Scientist: The target is a DUF3102 domain-containing protein, possibly just one domain of it. What sort of site does it offer?

Colleague: A mostly helical surface, with charged side chains around a few hydrophobic ones. Every structure and binding effect we discuss is a computed prediction, not a measurement.

Scientist: Here is the target sequence: MVKNADGLDLDALLDQIEKEMKQAPEQKQWAMNHCLAEIGIRHPEFRKRAIGIGERLAVLIDYPASPGCTPPYAPVWITEMVRRREETGRP

And the starting antibody Fv: VH: EVQLVESGGGLVQPGGSLRLSCAASGYTFIIYYINWVRQAPGKGLEWVGRIYPKDGNTQYSGKFKGRFTISADTSKNTAYLQMNSLRAEDTAVYYCARSGYLDYPEIDVWGQGTLVTVSS VL: DIQMTQSPSSLSASVGDRVTITCRSSQSVLYSNGINYLEWYQQKPGKAPKLLIYKASTLESGVPSRFSGSGSGTDFTLTISSLQPEDFATYYCFQDLSLPYTFGQGTKVEIK

Structure prediction before any mutation:
Amino acid sequence: MVKNADGLDLDALLDQIEKEMKQAPEQKQWAMNHCLAEIGIRHPEFRKRAIGIGERLAVLIDYPASPGCTPPYAPVWITEMVRRREETGRP
Amino acid sequence: EVQLVESGGGLVQPGGSLRLSCAASGYTFIIYYINWVRQAPGKGLEWVGRIYPKDGNTQYSGKFKGRFTISADTSKNTAYLQMNSLRAEDTAVYYCARSGYLDYPEIDVWGQGTLVTVSS
Amino acid sequence: DIQMTQSPSSLSASVGDRVTITCRSSQSVLYSNGINYLEWYQQKPGKAPKLLIYKASTLESGVPSRFSGSGSGTDFTLTISSLQPEDFATYYCFQDLSLPYTFGQGTKVEIK
Repeated sequence: MVKNADGLDLDALLDQIEKEMKQAPEQKQWAMNHCLAEIGIRHPEFRKRAIGIGERLAVLIDYPASPGCTPPYAPVWITEMVRRREETGRP
Repeated sequence: EVQLVESGGGLVQPGGSLRLSCAASGYTFIIYYINWVRQAPGKGLEWVGRIYPKDGNTQYSGKFKGRFTISADTSKNTAYLQMNSLRAEDTAVYYCARSGYLDYPEIDVWGQGTLVTVSS
Repeated sequence: DIQMTQSPSSLSASVGDRVTITCRSSQSVLYSNGINYLEWYQQKPGKAPKLLIYKASTLESGVPSRFSGSGSGTDFTLTISSLQPEDFATYYCFQDLSLPYTFGQGTKVEIK
């Protein structure tokens, strides 16, 4: 179990997202997808797992994005935000 | 299920060219590197290069720069290895292999390999 | 380029033996984030390599716990605590800190 500075149990939250997001009503599904992406963006130790959850559930996989915008599909969203922050450096 | 399947290997004459394909499925193709790794008969593994399909960025081992070109077609979830000016020492099984970006660069999924034989 | 040197090149062992393979890099593979970018792969004849251990000591999902990795910087060890019949294979270390990425020359583990 890993907690962040706010006392959230990120392991349990990811478990909940994996269990519930696919079947959630649309509005809740968007919120859970946002949460999944934020965990993956902010917490390197959970990033691989967050991307994996997004790939298995495929929530918003086909949702369109304008040129220059990041798609809401969590695997792409996470990877693009991390890439932008890591501008250069190790390969 | 994540899968990588190589194709296009075969017999080619010295000085010839060959294009290998790597068909990917079961994951988000554009956000993982595709690496090419080769293994000459009875020898060890040798990293050839990689591509990040979302932006087409490539890196190569210096040994192969100028003769081998890696590309990807994101509409087909397929990566390619174009090999030119082939020599006998290029005879090997060629694997395509997936790795992640930056935080998890380890190769975690391999294809079955395709044999390239360069012989007169 | 970072050269990776494995020792021994080959070994013979019996089922149940503890097996240790070493890998030495010509430059440190420890990055400033505290992570060693060093993997261990297993390859059986006629098959593609399989990831066993990444970041020097983290076991890949589905890999038996008899495999472990240790070391930091330039010196790394793969240990098989009790060799099983399915472990007879060639083992490679691999660094993915610095381009071009490089493999060790391999260590063949054979049945005695």

Numbering runs sequentially along each chain. H: and L: mark the antibody's heavy and light chains, and unprefixed residues are the target's. How do the two meet?

Colleague: In CDR-H1, H:Thr28 and H:Tyr32 hydrogen-bond to Glu55, while H:Ile31 rests against Pro75, Val76 and Thr79. CDR-H2 meets Arg83. CDR-H3 reaches Arg47, Lys48, Ile51, Arg83 and Glu86, and the light chain touches Lys48, Arg90 and Pro91. Each mutant is built on, and compared with, the best design so far, the parent sequence.

Scientist: What does L:p.Tyr37Gln/L:p.Leu97Glu do?

Colleague: Predicted binding is essentially unchanged, so the parent sequence stays. L:Tyr37 in CDR-L1 lies against Arg90, and L:Leu97 in CDR-L3 grazes Pro91. Neither polar replacement keeps a steady contact, and the salt bridge from H:Glu106 to Lys48 also goes. These contacts therefore seem dispensable here.

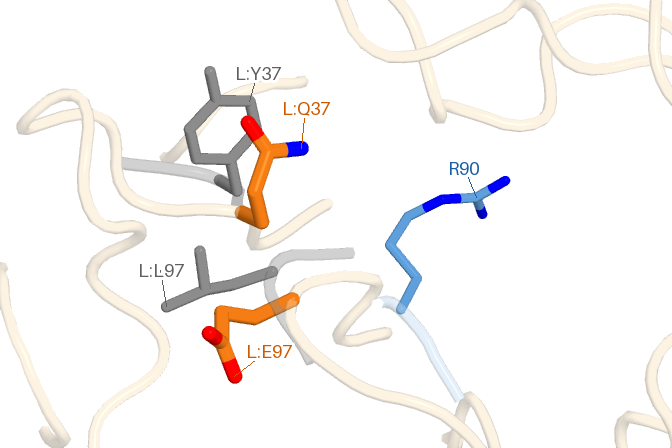
L:p.Tyr37Gln/L:p.Leu97Glu near Arg90, with old side chains gray, new ones orange and target residues blue. Each close-up shows one of several predicted models, with close polar atoms joined by dashes; a bond that most other predictions lack is treated as absent in the text.

Scientist: And H:p.Arg50Val/L:p.Asp96Trp?

Colleague: That is a far poorer predicted binder, with no reliable placement on the target. H:Arg50 in CDR-H2 only brushes Pro91, and L:Asp96 in CDR-L3 has no stable contact, so the contacts explain little. Removing two charges and adding a bulky ring might disturb the loops themselves.

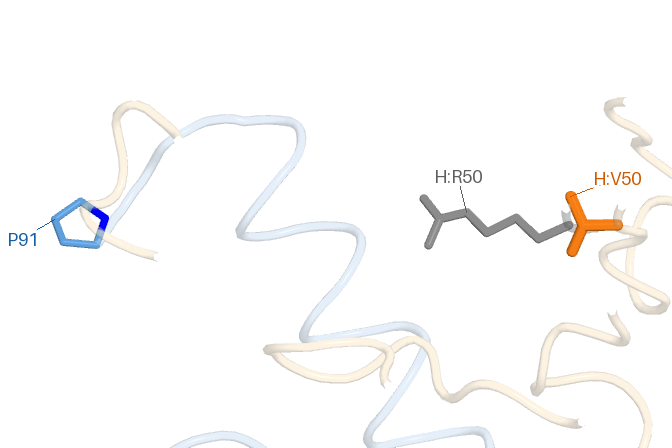
H:p.Arg50Val beside Pro91.

Scientist: How about H:p.Thr28Lys/L:p.Tyr54Asn?

Colleague: It is predicted to impair binding severely, and its docking is uncertain. H:Thr28 hydrogen-bonds to Glu55 and Tyr73 and packs against both, whereas the framework residue L:Tyr54 hardly reaches Lys48. Lysine complements glutamate in charge, but probably cannot reproduce threonine's short-range bonds. Either swap could contribute.

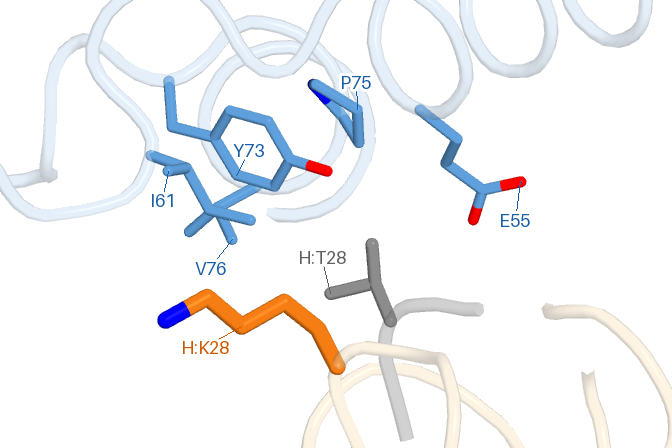
H:p.Thr28Lys with Glu55, Tyr73 and neighboring target residues.

Scientist: What happens with H:p.Tyr27Phe/H:p.Lys54Gly?

Colleague: This mutant is superior by the score and becomes the parent sequence. H:27 in CDR-H1 skims Glu55 with or without its hydroxyl. In CDR-H2, glycine gives up the lysine's packing against Glu80, while H:Tyr104 gains contact with Lys48. A more flexible loop may let the antibody settle better, though the two swaps cannot be separated.

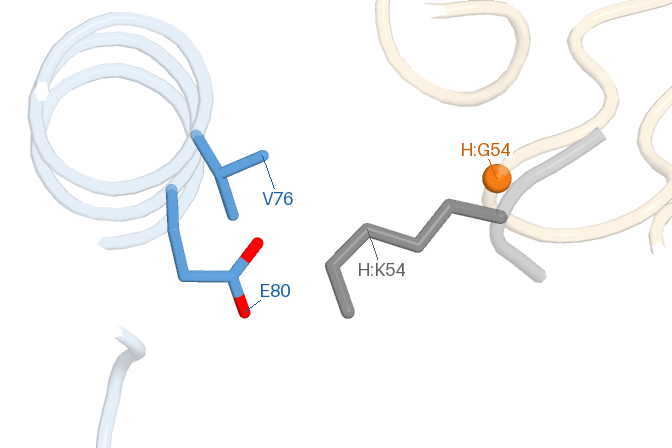
H:p.Lys54Gly near Val76 and Glu80.

Scientist: What about H:p.Tyr32Asp/H:p.Asp103Phe?

Colleague: It is computed to be highly unfavorable, with no dependable binding mode. In the parent sequence, H:Tyr32 hydrogen-bonds to Glu55 and H:Asp103 in CDR-H3 forms a salt bridge with Arg47. Aspartate at H:32 would face a like charge, and phenylalanine cannot make the bridge, so both are plausible causes.

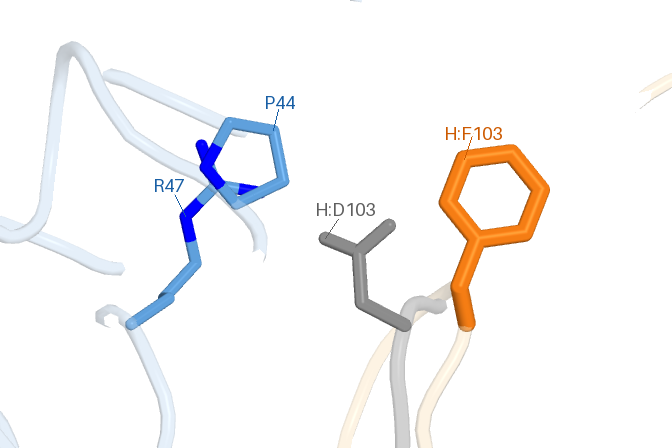
H:p.Asp103Phe overlaid on the parent's pose, near Pro44 and Arg47.

Scientist: And H:p.Phe27Tyr/L:p.Leu99Tyr?

Colleague: Far inferior by the score, and the complex is no longer well defined. H:Phe27 has just a glancing contact with Glu55, and L:Leu99 in CDR-L3 has no steady one in this parent. The starting design docks with tyrosine at H:27, which casts some suspicion on the larger ring at L:99, but the contacts don't settle it.

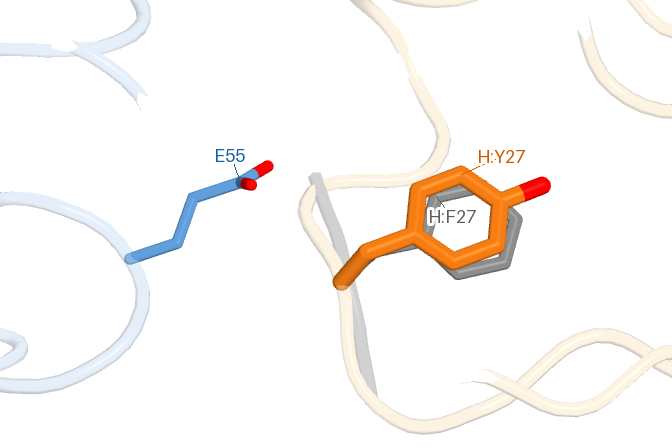
H:p.Phe27Tyr next to Glu55.

Scientist: How does H:p.Ile31Trp/H:p.Tyr104Ile fare?

Colleague: Predicted binding is greatly impaired, and no trustworthy pose emerges. H:Ile31 fits against Pro75, Val76 and Thr79, where tryptophan may be too large. H:Tyr104 in CDR-H3 lies along Lys48 and Ile51, and isoleucine would offer them a shorter reach and no flat ring.

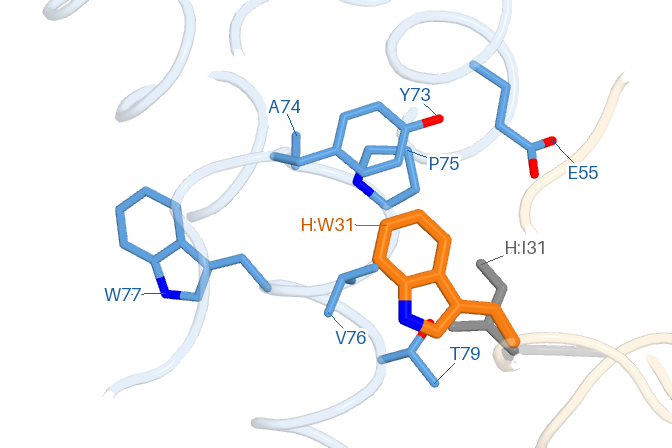
H:p.Ile31Trp overlaid on the parent's pose, among Tyr73, Pro75, Val76 and Thr79.

Scientist: What of H:p.Tyr32Ser/H:p.Tyr52Pro?

Colleague: The pair is computed to be strongly unfavorable, leaving the antibody's position unresolved. Serine keeps a hydroxyl but is probably too short to reach Glu55 as H:Tyr32 does. Proline removes the H:Tyr52 ring that packs against Arg83, and may also distort the CDR-H2 backbone.

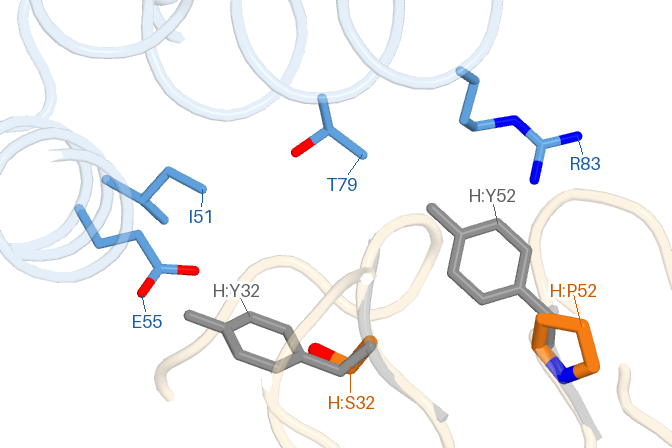
H:p.Tyr32Ser/H:p.Tyr52Pro overlaid on the parent's pose, with Ile51, Glu55, Thr79 and Arg83.

Scientist: And H:p.Phe27Tyr/H:p.Tyr104Leu?

Colleague: A much poorer predicted binder, again without a credible pose. H:27 sits at the fringe of Glu55, so the more direct loss is the H:Tyr104 ring on Lys48 and Ile51. Hydrophobicity alone may not suffice there, although neither leucine nor isoleucine appears as a lone swap.

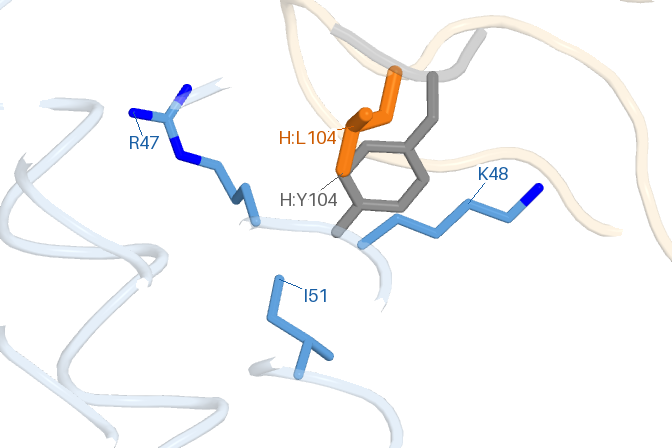
H:p.Tyr104Leu near Arg47, Lys48 and Ile51.

Scientist: What comes of H:p.Thr28Lys/H:p.Tyr104His?

Colleague: It is predicted to impair binding sharply, with no convincing arrangement of the complex. Lysine again displaces the threonine that bonds to Glu55 and Tyr73. Histidine keeps a ring for Lys48 and Ile51, but a smaller, more polar one. Both mutants carrying H:Lys28 fare badly, so this says little about histidine itself.

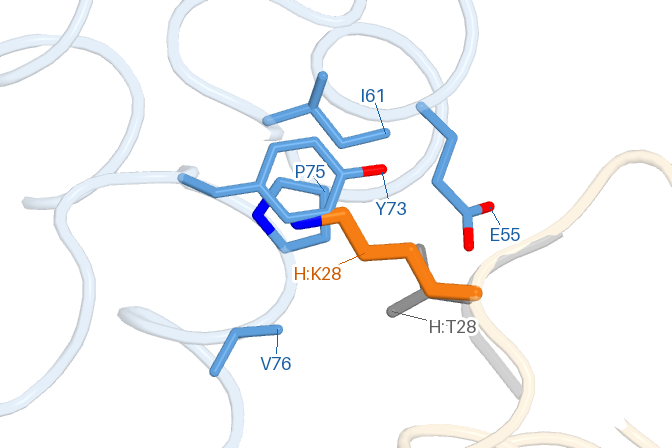
H:p.Thr28Lys overlaid on the parent's pose, beside Glu55 and Tyr73.

Scientist: How about H:p.Asn57Lys/H:p.Tyr101Gly?

Colleague: This is computed to be favorable, and both swaps enter the parent sequence. H:57 in CDR-H2 has no steady target contact before or after. H:Tyr101 in CDR-H3 packs against Val82 and Arg83 and hydrogen-bonds to Glu86, whereas glycine only grazes Arg83. Meanwhile, H:Leu102 gains packing on Arg83 and H:Tyr104 leaves Ile51. Removing the ring may let the loop reseat around the leucine, though the lysine could also help.

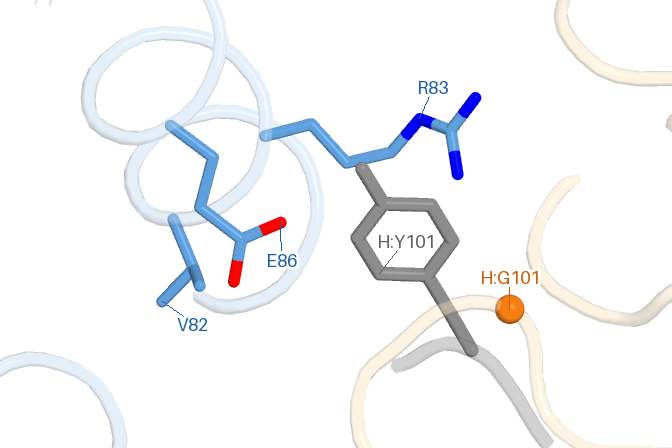
H:p.Tyr101Gly with Val82, Arg83 and Glu86.

Scientist: And H:p.Tyr52Trp/H:p.Leu102Tyr?

Colleague: That mutant is inferior by the score, so neither swap stays. Tryptophan keeps the contact with Arg83 and adds Thr79. Tyrosine at H:102, however, lies against Glu86 instead of Val82 and Arg83. Losing leucine's compact fit against the helix may outweigh whatever the larger CDR-H2 ring adds.

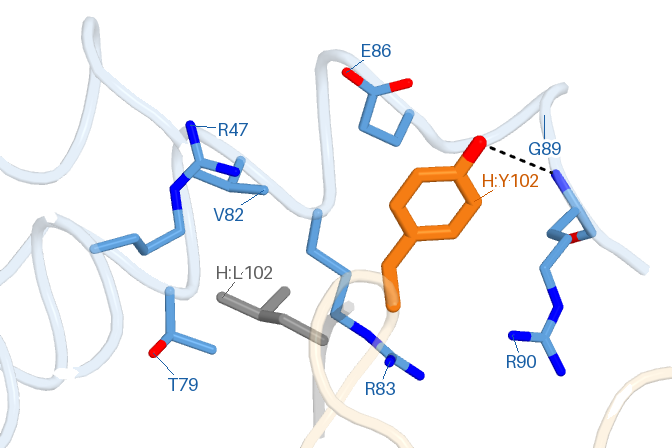
H:p.Leu102Tyr with Val82, Arg83, Glu86 and surrounding target residues.

Scientist: What does H:p.Asp55Ser/H:p.Tyr104Arg do?

Colleague: It is a far poorer predicted binder, and cannot be placed with confidence. Serine lacks the charge that lets H:Asp55 in CDR-H2 form a salt bridge with Arg83. Arginine would put a positive charge where H:Tyr104 meets Lys48. Both changes appear to work against the target's basic residues.

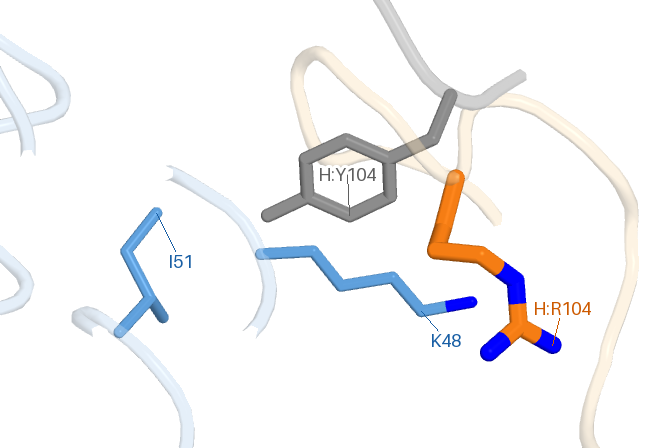
H:p.Tyr104Arg overlaid on the parent's pose, near Lys48 and Ile51.

Scientist: And H:p.Phe27Tyr/H:p.Tyr52Lys?

Colleague: This one is far inferior by the score. H:27 still skims Glu55, but lysine at H:52 abandons Arg83 and only brushes Thr79. Arg83 also loses its salt bridge with H:Asp55 and its packing with H:Leu102. Replacing a ring with a positive charge beside that arginine plausibly undoes the whole cluster.

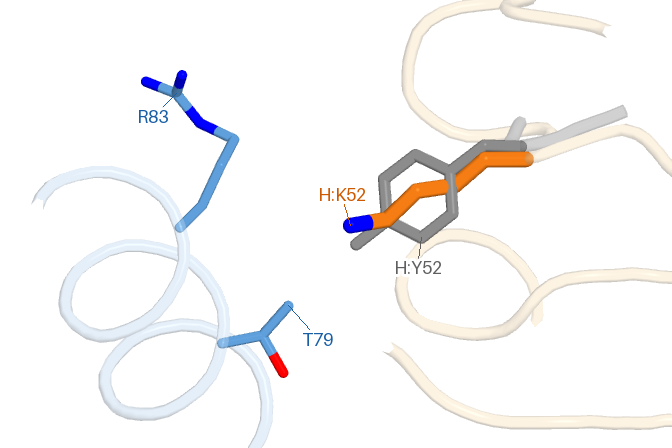
H:p.Tyr52Lys near Thr79 and Arg83.

Scientist: What about H:p.Asp55Leu/H:p.Leu102Tyr?

Colleague: The combination is computed to be very unfavorable, and its pose is undetermined. Leucine cannot replace the salt bridge from H:Asp55 to Arg83, and tyrosine displaces the leucine packed against Val82 and Arg83. The earlier mutant with H:Tyr102 still docks, which suggests that losing the acid adds to the damage.

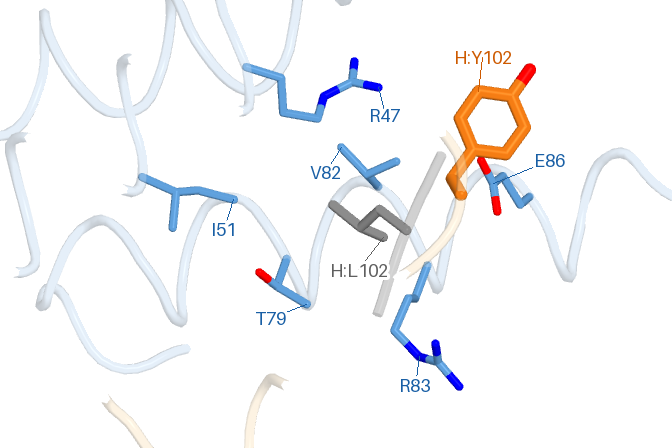
H:p.Leu102Tyr overlaid on the parent's pose, with Thr79, Val82, Arg83 and Glu86.

Scientist: How does L:p.Tyr31Arg/L:p.Asp96Gly fare?

Colleague: It is predicted to improve binding and becomes the parent sequence. Neither L:31 in CDR-L1 nor L:96 in CDR-L3 contacts the target steadily, before or after, and H:Tyr104 loses its packing on Lys48. The contacts don't account for the gain, which may come indirectly through loop shape or overall charge.

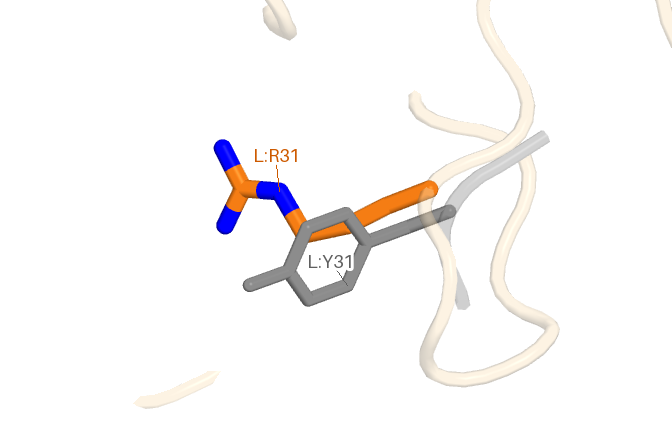
L:p.Tyr31Arg, with no target residue close enough to draw.

Scientist: And H:p.Phe27Met/H:p.Ile31Arg?

Colleague: Predicted binding is heavily impaired, with no reliable docking. H:Phe27 scarcely meets Glu55, though its ring may support CDR-H1. Arginine at H:31 would bring a long, charged side chain to the largely nonpolar patch of Pro75, Val76 and Thr79. As with tryptophan, a poor fit there is a reasonable inference.

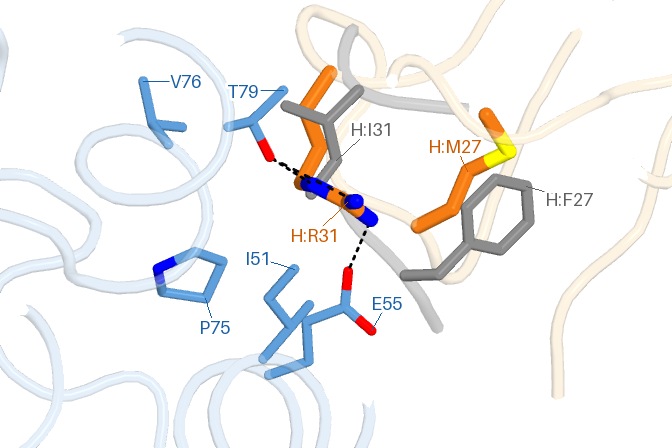
H:p.Phe27Met/H:p.Ile31Arg with Glu55, Pro75, Val76 and Thr79.

Scientist: What happens with H:p.Thr28Val/H:p.Asp103Tyr?

Colleague: It is a much poorer predicted binder whose placement is uncertain. Valine has threonine's shape but no hydroxyl for hydrogen bonding in the Glu55 and Tyr73 region. H:Asp103 now sits near the like-charged Glu86, so tyrosine might relieve some repulsion, but any benefit is apparently outweighed by its bulk or the missing hydroxyl at H:28.

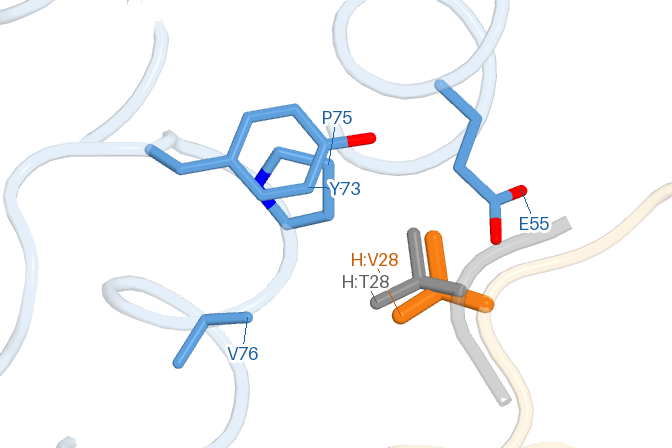
H:p.Thr28Val with Glu55, Tyr73, Pro75 and Val76.

Scientist: Which design is best overall?

Colleague: The one combining H:p.Tyr27Phe/H:p.Lys54Gly, H:p.Asn57Lys/H:p.Tyr101Gly and L:p.Tyr31Arg/L:p.Asp96Gly. It is a far better predicted binder than the start, although confidence in its interface is only moderate. Its sequence is: VH: EVQLVESGGGLVQPGGSLRLSCAASGFTFIIYYINWVRQAPGKGLEWVGRIYPGDGKTQYSGKFKGRFTISADTSKNTAYLQMNSLRAEDTAVYYCARSGGLDYPEIDVWGQGTLVTVSS VL: DIQMTQSPSSLSASVGDRVTITCRSSQSVLRSNGINYLEWYQQKPGKAPKLLIYKASTLESGVPSRFSGSGSGTDFTLTISSLQPEDFATYYCFQGLSLPYTFGQGTKVEIK

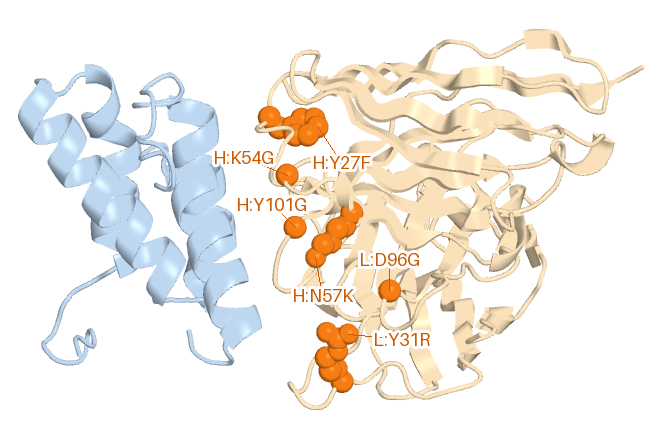
The final complex, with the target pale blue, the binder pale orange and side chains that differ from the start as orange spheres.

Scientist: So what does this target want from a binder?

Colleague: The predictions favor two main anchors. In CDR-H1, Glu55 and Tyr73 suit a small hydrogen-bonding side chain like H:Thr28, with H:Tyr32 also bonding to Glu55. Beside them, compact hydrophobic residues fit: H:Ile30 on Val76, and H:Ile31 on Pro75, Val76 and Thr79.

The other anchor is Arg83, served by an aromatic ring at H:52, an acid at H:55 and the backbone of H:Gly101, which hydrogen-bonds to it in the final model. H:Leu102 packs against Arg47, Thr79, Val82 and Arg83. Nearby, the acids H:Glu106 and L:Glu60 pair with Lys48.

The predictions argue against bulky or positive side chains at H:31, losing the hydroxyl at H:28, shortening H:32, enlarging H:102, and removing acids or adding positive charge beside Arg83. Tyrosine remains the safest choice at H:104, even though its contacts fade. Because every swap comes paired with another, these preferences are inferences rather than isolated effects.